# A nanobody against a Bacillota SMI1/KNR4 family protein

A loop glutamate, met in the starting design by arginines from both CDR1 and CDR2, was the landmark of this site on an SMI1/KNR4 family protein from Bacillota. Other acidic residues lay nearby, along with several isoleucines. All structures and effects on binding described here were computed, and none was measured.

Target sequence: MSSNLIEILKNNSEVIHGQGVSISKVKEAAKMLELTFSLDYIDYLEHFGILAYDGHELTGLIGDDRTNVVNITKELWKENPLIPHNLYVIEDTGIDTIVVWQNEKGQIFQSAVGLEPVKICDSLIEFLFDY

Starting nanobody: QVQLQESGGGLVQPGGSLRLSCAASGLTSNRYIGSWYRQAPGKERELVATTARIAGLTQYADSVKGRFTISRDNAKNTVSLQMNSLKPEDTAVYYCNLRIRNYPTPYDYWGQGTQVTVSS

Predicted complex (target, then binder):
Amino acid sequence: MSSNLIEILKNNSEVIHGQGVSISKVKEAAKMLELTFSLDYIDYLEHFGILAYDGHELTGLIGDDRTNVVNITKELWKENPLIPHNLYVIEDTGIDTIVVWQNEKGQIFQSAVGLEPVKICDSLIEFLFDY
Amino acid sequence: QVQLQESGGGLVQPGGSLRLSCAASGLTSNRYIGSWYRQAPGKERELVATTARIAGLTQYADSVKGRFTISRDNAKNTVSLQMNSLKPEDTAVYYCNLRIRNYPTPYDYWGQGTQVTVSS
């Protein structure tokens, strides 16, 4: 039985977030990247738009170019050609070139410059609370 | 080494205002969640206000909404709390907290605290 990502995040007083965005904006972003967002990332965008928690700063569809998932994903694909383009950025850590990515199945990967991405966990909620 | 210097506390009458400031040194980035907590005698420490770097996000405890404003100056690595319409129940030691993620785990840095007393 899986936890409800939205209910868990809404009920956590340490979670700081923006405003949700429409499904049409989410679909437009996926089209611009020519990939599929995972169900948990779609739910996240629709309810929160952008989110910070426990030192994490997730990408989203609110904020500037550095936090916009379309802009930062395209930028970081250029910087590391070993990244498959079904992966989109969920966090650019700014630490030791570490970037965190997600695929359409919700699986989470970590990369550093010049290295292939390595899977670290299976969902956004697991990433936010265990990493 | 990260160090936090708090300032701005003091004695003020009900309805008055104070501005708390927390200056951080030794930071290698402005990527942190900044918060103010407070603790009154005999009570647990409670979160008052939080600010994140992204999108200007802020959050407040219900008891201070509309009266307190948290802000940050990323160039100076300073987090401030403007406290207006102060009440006796706001009397507490106020603590600055910066939470910085250094993967895989976050670190918390705390100030020493600054006393705010609201009394006629």

Residues are numbered sequentially along each chain, without an antibody numbering scheme. Each round made one mutation in the current lead, which at first was the starting nanobody.

## The acidic loops and their surroundings

Round 1 tried R31K in CDR1. Arg31 packed against the target's Glu57 and Thr93, formed salt bridges with Glu57 and Glu91, and hydrogen-bonded to the backbone of Asp92 and Thr93. Predicted binding was essentially unchanged, and arginine stayed. Lysine kept the packing, the Glu91 salt bridge and the Thr93 hydrogen bond, suggesting that a long, positive side chain supplied most of what mattered.

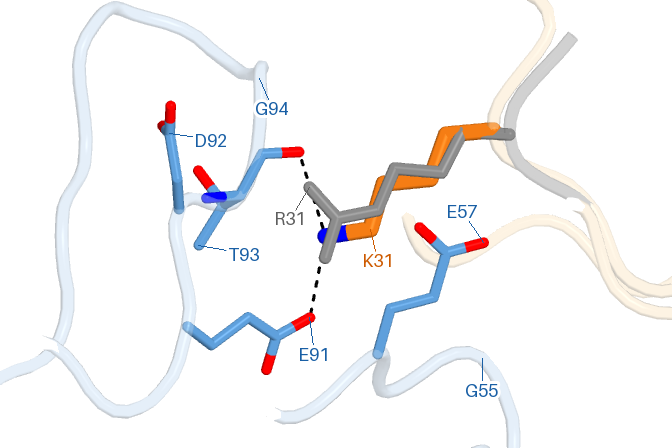
R31K, with the old side chain in gray, the new one in orange and target residues, including Glu57, Glu91 and Thr93, in blue. These views use one predicted model apiece and draw its polar contacts as dashes; the text follows the consensus of the predictions, so the two can differ.

Round 2 tested Y103L in CDR3, where tyrosine hydrogen-bonded to the target's Glu91 and lay against Thr93 and Ile95. The mutation was predicted to weaken binding and was dropped. The model could not place this variant reliably, though losing both the hydroxyl and the broad ring was a plausible cause.

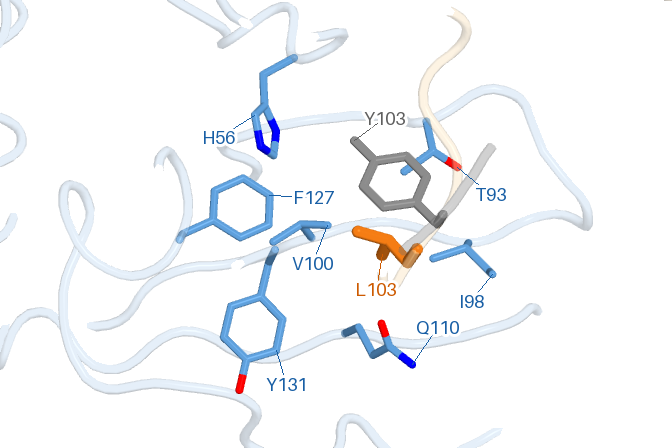
Y103L beside target residues Thr93, Ile98, Val100 and Phe127.

In round 3, I33V shortened a CDR1 residue that rested on the target's Tyr53, Asp54 and Gly55. The variant was a poorer predicted binder and was set aside. Its pose was uncertain, but valine, one carbon smaller, may have fitted this stretch of loop less snugly.

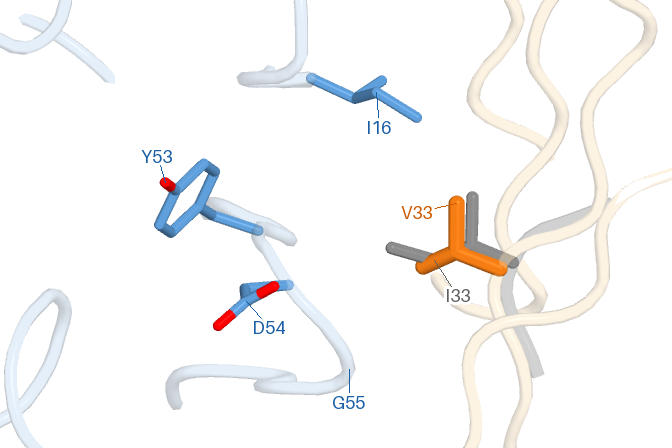
I33V with target residues Tyr53, Asp54 and Gly55.

Round 4 put R31M in place of the arginine that paired with the target's Glu57 and Glu91. This was expected to reduce affinity sharply, so it was discarded. No dependable pose emerged. Methionine is long and flexible like lysine but neutral, which pointed to charge as the missing ingredient.

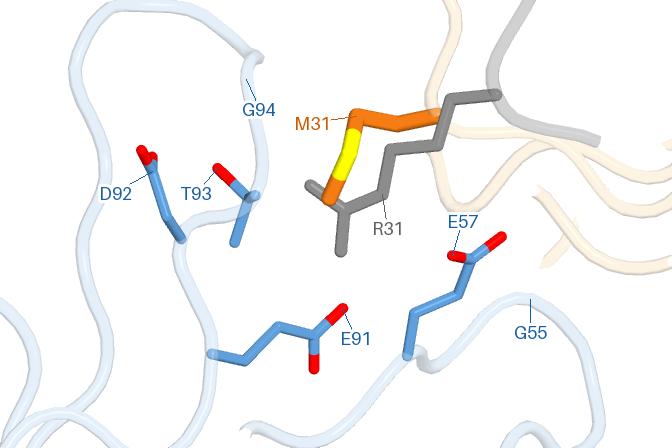
R31M near target residues Glu57, Glu91 and Thr93.

Round 5 introduced Q59Y in CDR2, where glutamine hydrogen-bonded to the backbone of the target's Ser13. By the model, the variant was much less likely to bind, and glutamine was retained. With no trustworthy pose, the cause remained open, although a rigid ring may have been unable to approach the backbone as the slim amide did.

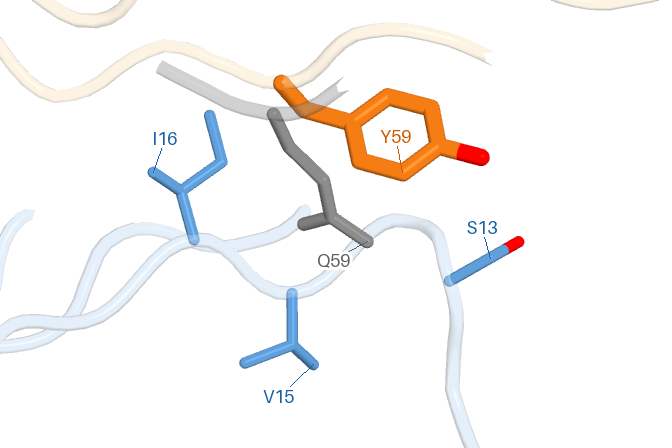
Q59Y alongside target residues Ser13, Val15 and Ile16.

Round 6 made R99K in CDR3. Arg99 formed salt bridges with the target's Glu14 and Asp54 and also packed against Asp54. The mutation was predicted to strengthen binding, and the variant became the current lead. Lys99 only grazed Glu14, Asp54 and Gly55, so its own contacts did not explain the gain. Elsewhere, the binder's Ile33 reached the target's Ala52, and Tyr103 reached Ile98 and Val100. The smaller head group perhaps let the nanobody settle into better nonpolar packing.

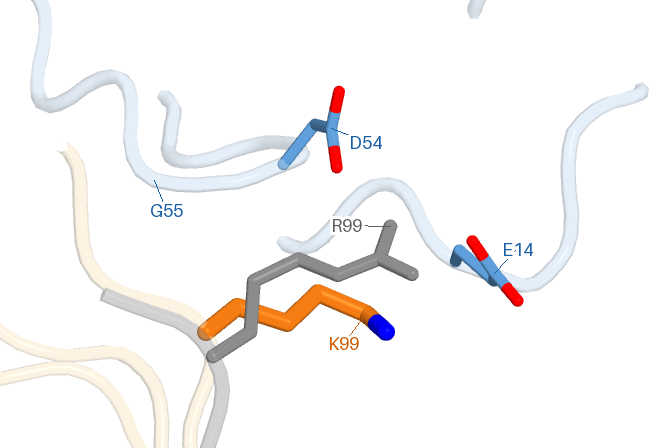
R99K with target residues Glu14, Asp54 and Gly55.

## CDR2 and the isoleucine patch

Round 7 tried L57M in CDR2, where leucine sat against the target's Ile16, His17 and Ile50. Expected affinity held about level, and the current lead stood. Methionine kept those partners and added Leu51, while the binder's Arg53 gained a salt bridge to Asp64 and Lys99 packed on Asp54. However, the binder's Ile54 and Ala55 both lost touch with the target's Ile50, and Ile54 also left Ala52. The gains and losses may have cancelled.

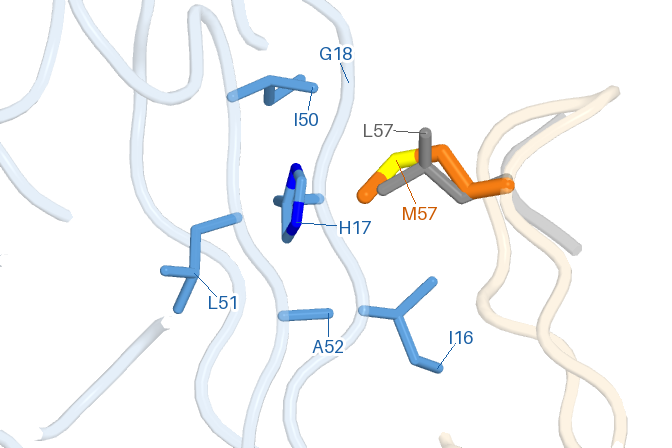
L57M among target residues Ile16, His17, Ile50 and Leu51.

In round 8, A52L enlarged a CDR2 alanine that touched the target's Ile16. The result was a far poorer predicted binder and was not kept. The model found no convincing arrangement for the complex. Leucine suits an isoleucine partner chemically, so lack of room was the more plausible problem.

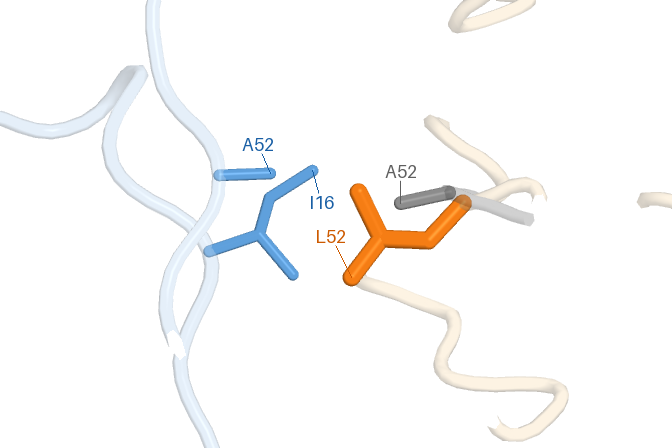
A52L next to target residues Ile16 and Ala52.

## The charged surface around the target's Glu57

Round 9 tested Y32R at a CDR1 tyrosine that only brushed the target's Glu57. Binding was predicted to weaken, and tyrosine stayed. The pose was too uncertain to show why. A positive charge near the acidic loop was not enough in itself, and the ring may have helped support CDR1.

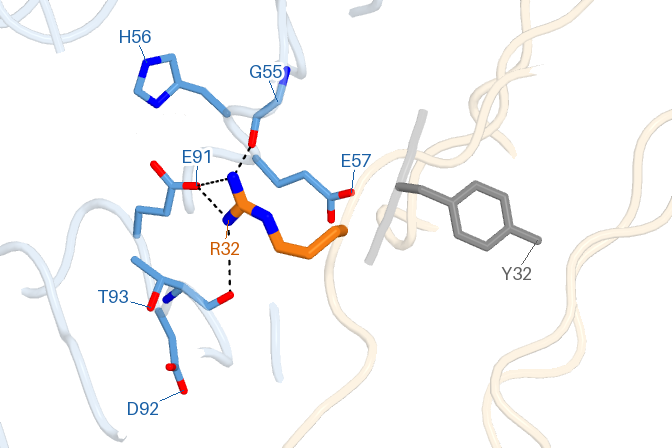
Y32R near target residues Gly55, His56 and Glu57.

Round 10 applied R31I, removing the arginine's salt bridges to the target's Glu57 and Glu91 and its backbone hydrogen bonds. The variant was less likely to bind, by the model, and was dropped. Ile31 found no lasting partner. The binder's Tyr32 moved against Gly55 and Glu57, and its Ile54 met Leu51, but Ile33 lost Asp54 and Gly55, and Gln59 lost its bond to Ser13. Without a long, charged anchor, the nanobody seemed to have shifted.

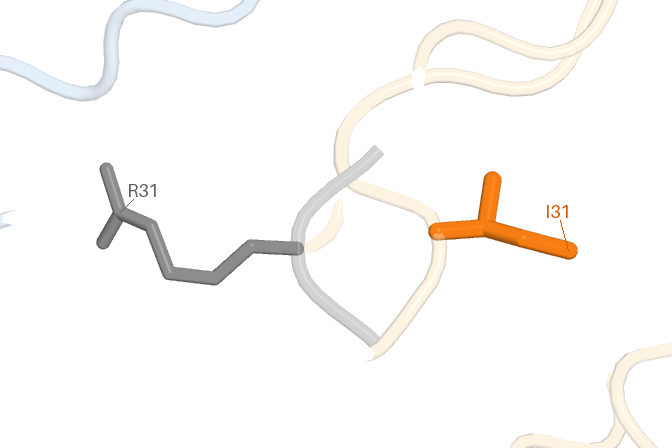
R31I, with the old binder laid onto the new pose and no target residue close enough to be drawn.

Round 11 tried R31L at the same arginine, which spanned the target's Glu57, Glu91 and Thr93. It was expected to reduce affinity and was not adopted. Leucine touched only Thr93. The binder's Arg53 gained a backbone hydrogen bond with Glu57 and Lys99 packed on Asp54, but Tyr103 came away from Thr93 and Ile95, and Ile54 from the target's Ala52. Every neutral replacement at position 31 had lowered predicted binding while lysine had preserved it, consistent with a need for positive charge.

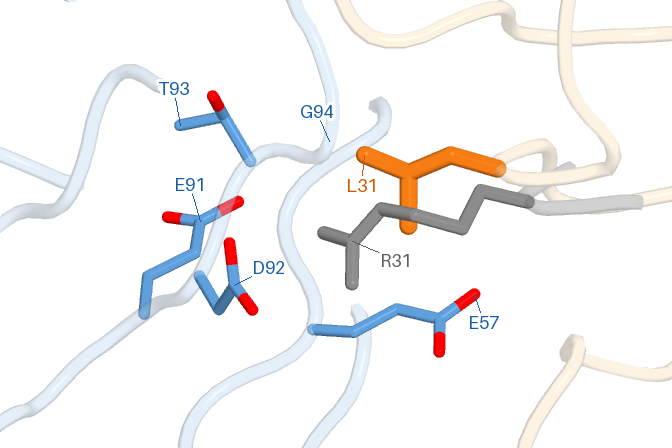
R31L with target residues Glu57, Glu91 and Thr93.

Round 12 made R101T in CDR3. Arg101 formed a salt bridge with the target's Asp54, lay along Gly55 and His56, and hydrogen-bonded to His56 and the backbone of Asp54 and Tyr131. The mutation was predicted to weaken binding greatly, so arginine remained. No reliable pose was obtained, but a short, neutral threonine probably could not replace that network.

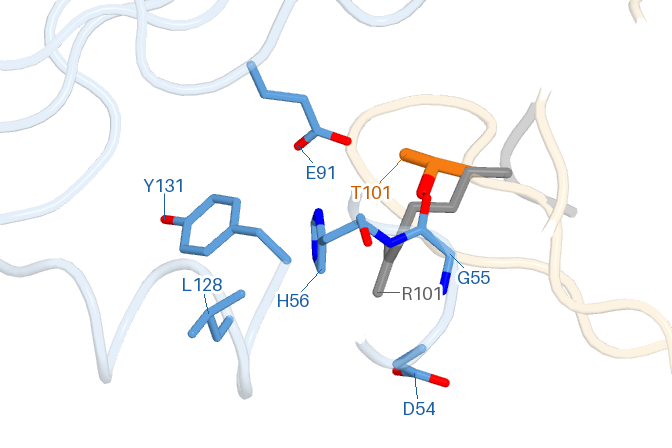
R101T beside target residues Asp54, Gly55, His56 and Tyr131.

In round 13, R53D reversed the charge of a CDR2 arginine that packed against the target's Glu57 and formed a salt bridge with it. The change was expected to enhance affinity and was carried into the current lead. Asp53 paired with the target's Arg66, although it also sat near the like charge of Glu57. The binder's Arg31 drew near the positive Arg66 and gave up its Glu91 salt bridge and Thr93 packing. Arg101 took over Glu91 while losing its bond to the Asp54 backbone, and Gln59 gained one to the Val15 backbone. Pairing with Arg66 may have outweighed the repulsions, though so much rearrangement left the cause uncertain.

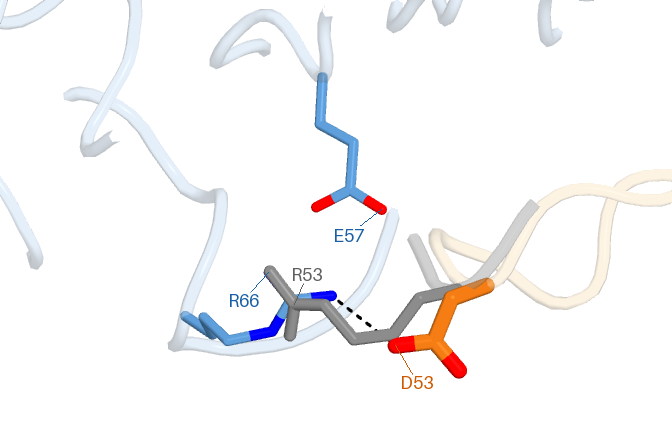
R53D with target residues Glu57 and Arg66.

## Packing around the target's Ile16

Round 14 tested L57Y at the binder leucine that contacted the target's Ile16, His17 and Ile50. The variant was far less likely to bind, by the model, and was discarded. It could not be placed with confidence. Since methionine had been tolerated, the patch seemed to accept a flexible nonpolar chain more readily than a bulky ring with a hydroxyl.

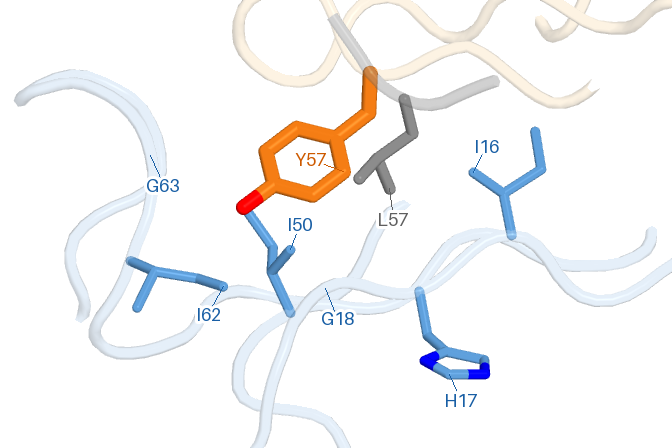
L57Y among target residues Ile16, His17 and Ile50.

Round 15 introduced I33Y, where the binder's isoleucine now rested on the target's Ala52, Tyr53 and Asp54. This gave a much poorer predicted binder, and isoleucine stayed. Tyrosine packed against the target's Ile16, Ala52, Gly55 and Glu57 and hydrogen-bonded to the backbone of Tyr53 and His56. Meanwhile, the binder's Arg101 left His56 and Ile95 for Glu57, close to the like charge of Arg66. The ring's many contacts may have come at the cost of displacing that arginine. Together with the valine result, this suggested a narrow size preference at position 33.

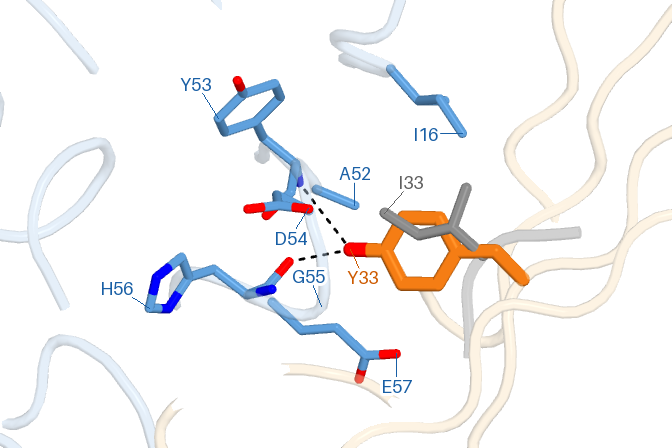
I33Y with target residues Ile16, Ala52, Tyr53, His56 and Glu57.

Round 16 made T50G in CDR2, removing a side chain that packed against the target's Ile16. The mutation was predicted to strengthen binding and joined the current lead. Glycine made only glancing contact with Ile16. The binder's Arg101 traded Glu91 for a salt bridge and backbone hydrogen bond with Asp54, and Arg31 packed against Arg66, while Ile33 lost Asp54 and Gln59 lost its Val15 bond. Extra room beside Ile16 may have allowed a better overall fit.

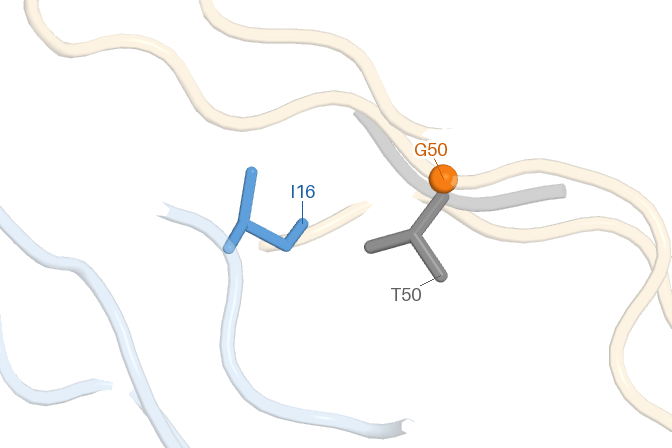
T50G next to target residue Ile16.

## The interface as a whole

The best design combined R99K, R53D and T50G. It was a far better predicted binder than the starting nanobody, and its interface was modelled with confidence.

Final nanobody: QVQLQESGGGLVQPGGSLRLSCAASGLTSNRYIGSWYRQAPGKERELVAGTADIAGLTQYADSVKGRFTISRDNAKNTVSLQMNSLKPEDTAVYYCNLKIRNYPTPYDYWGQGTQVTVSS

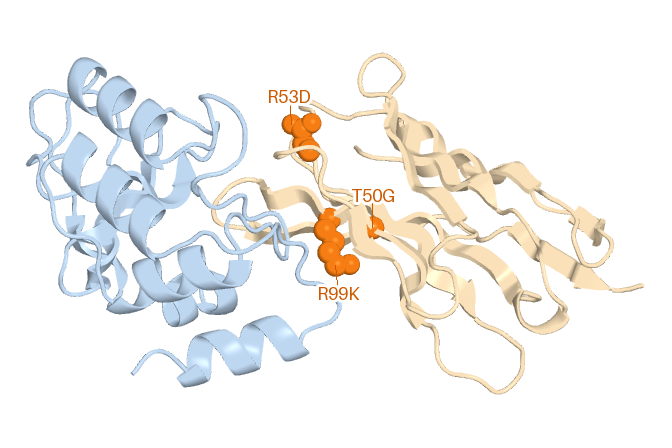
The whole final complex, with the target in pale blue, the binder in pale orange and side chains that differ from the start as orange spheres.

The predictions favored long, positive side chains at binder positions 31 and 101. Arg101 engaged the target's Asp54, Gly55, His56 and Tyr131. Arg31 lay against Glu57 and Arg66 and bonded to the Asp92 and Thr93 backbone, although its replacements were all tested before R53D, and it ended without salt bridges. Aspartate was preferred to arginine at position 53, facing Arg66, and lysine to arginine at 99.

For packing, the model favored isoleucine at binder position 33, leucine or methionine at 57, and tyrosine at 103, which finally lay against the target's Thr93, Ile95, Ile98, Val100, Gln110 and Phe127 and hydrogen-bonded to Gln110. The binder's Ile54 and Ala55 covered the target's Ile50, and its framework Tyr37 bonded to Glu14, but none of these was varied. Near the target's Ile16, the preference was for little bulk, with glycine at binder position 50, alanine at 52 and a slender glutamine at 59.

The changes to avoid, by these predictions, were nonpolar residues at binder position 31, threonine at 101, tyrosine at 33, 57 or 59, leucine at 52 or 103, valine at 33 and arginine at 32.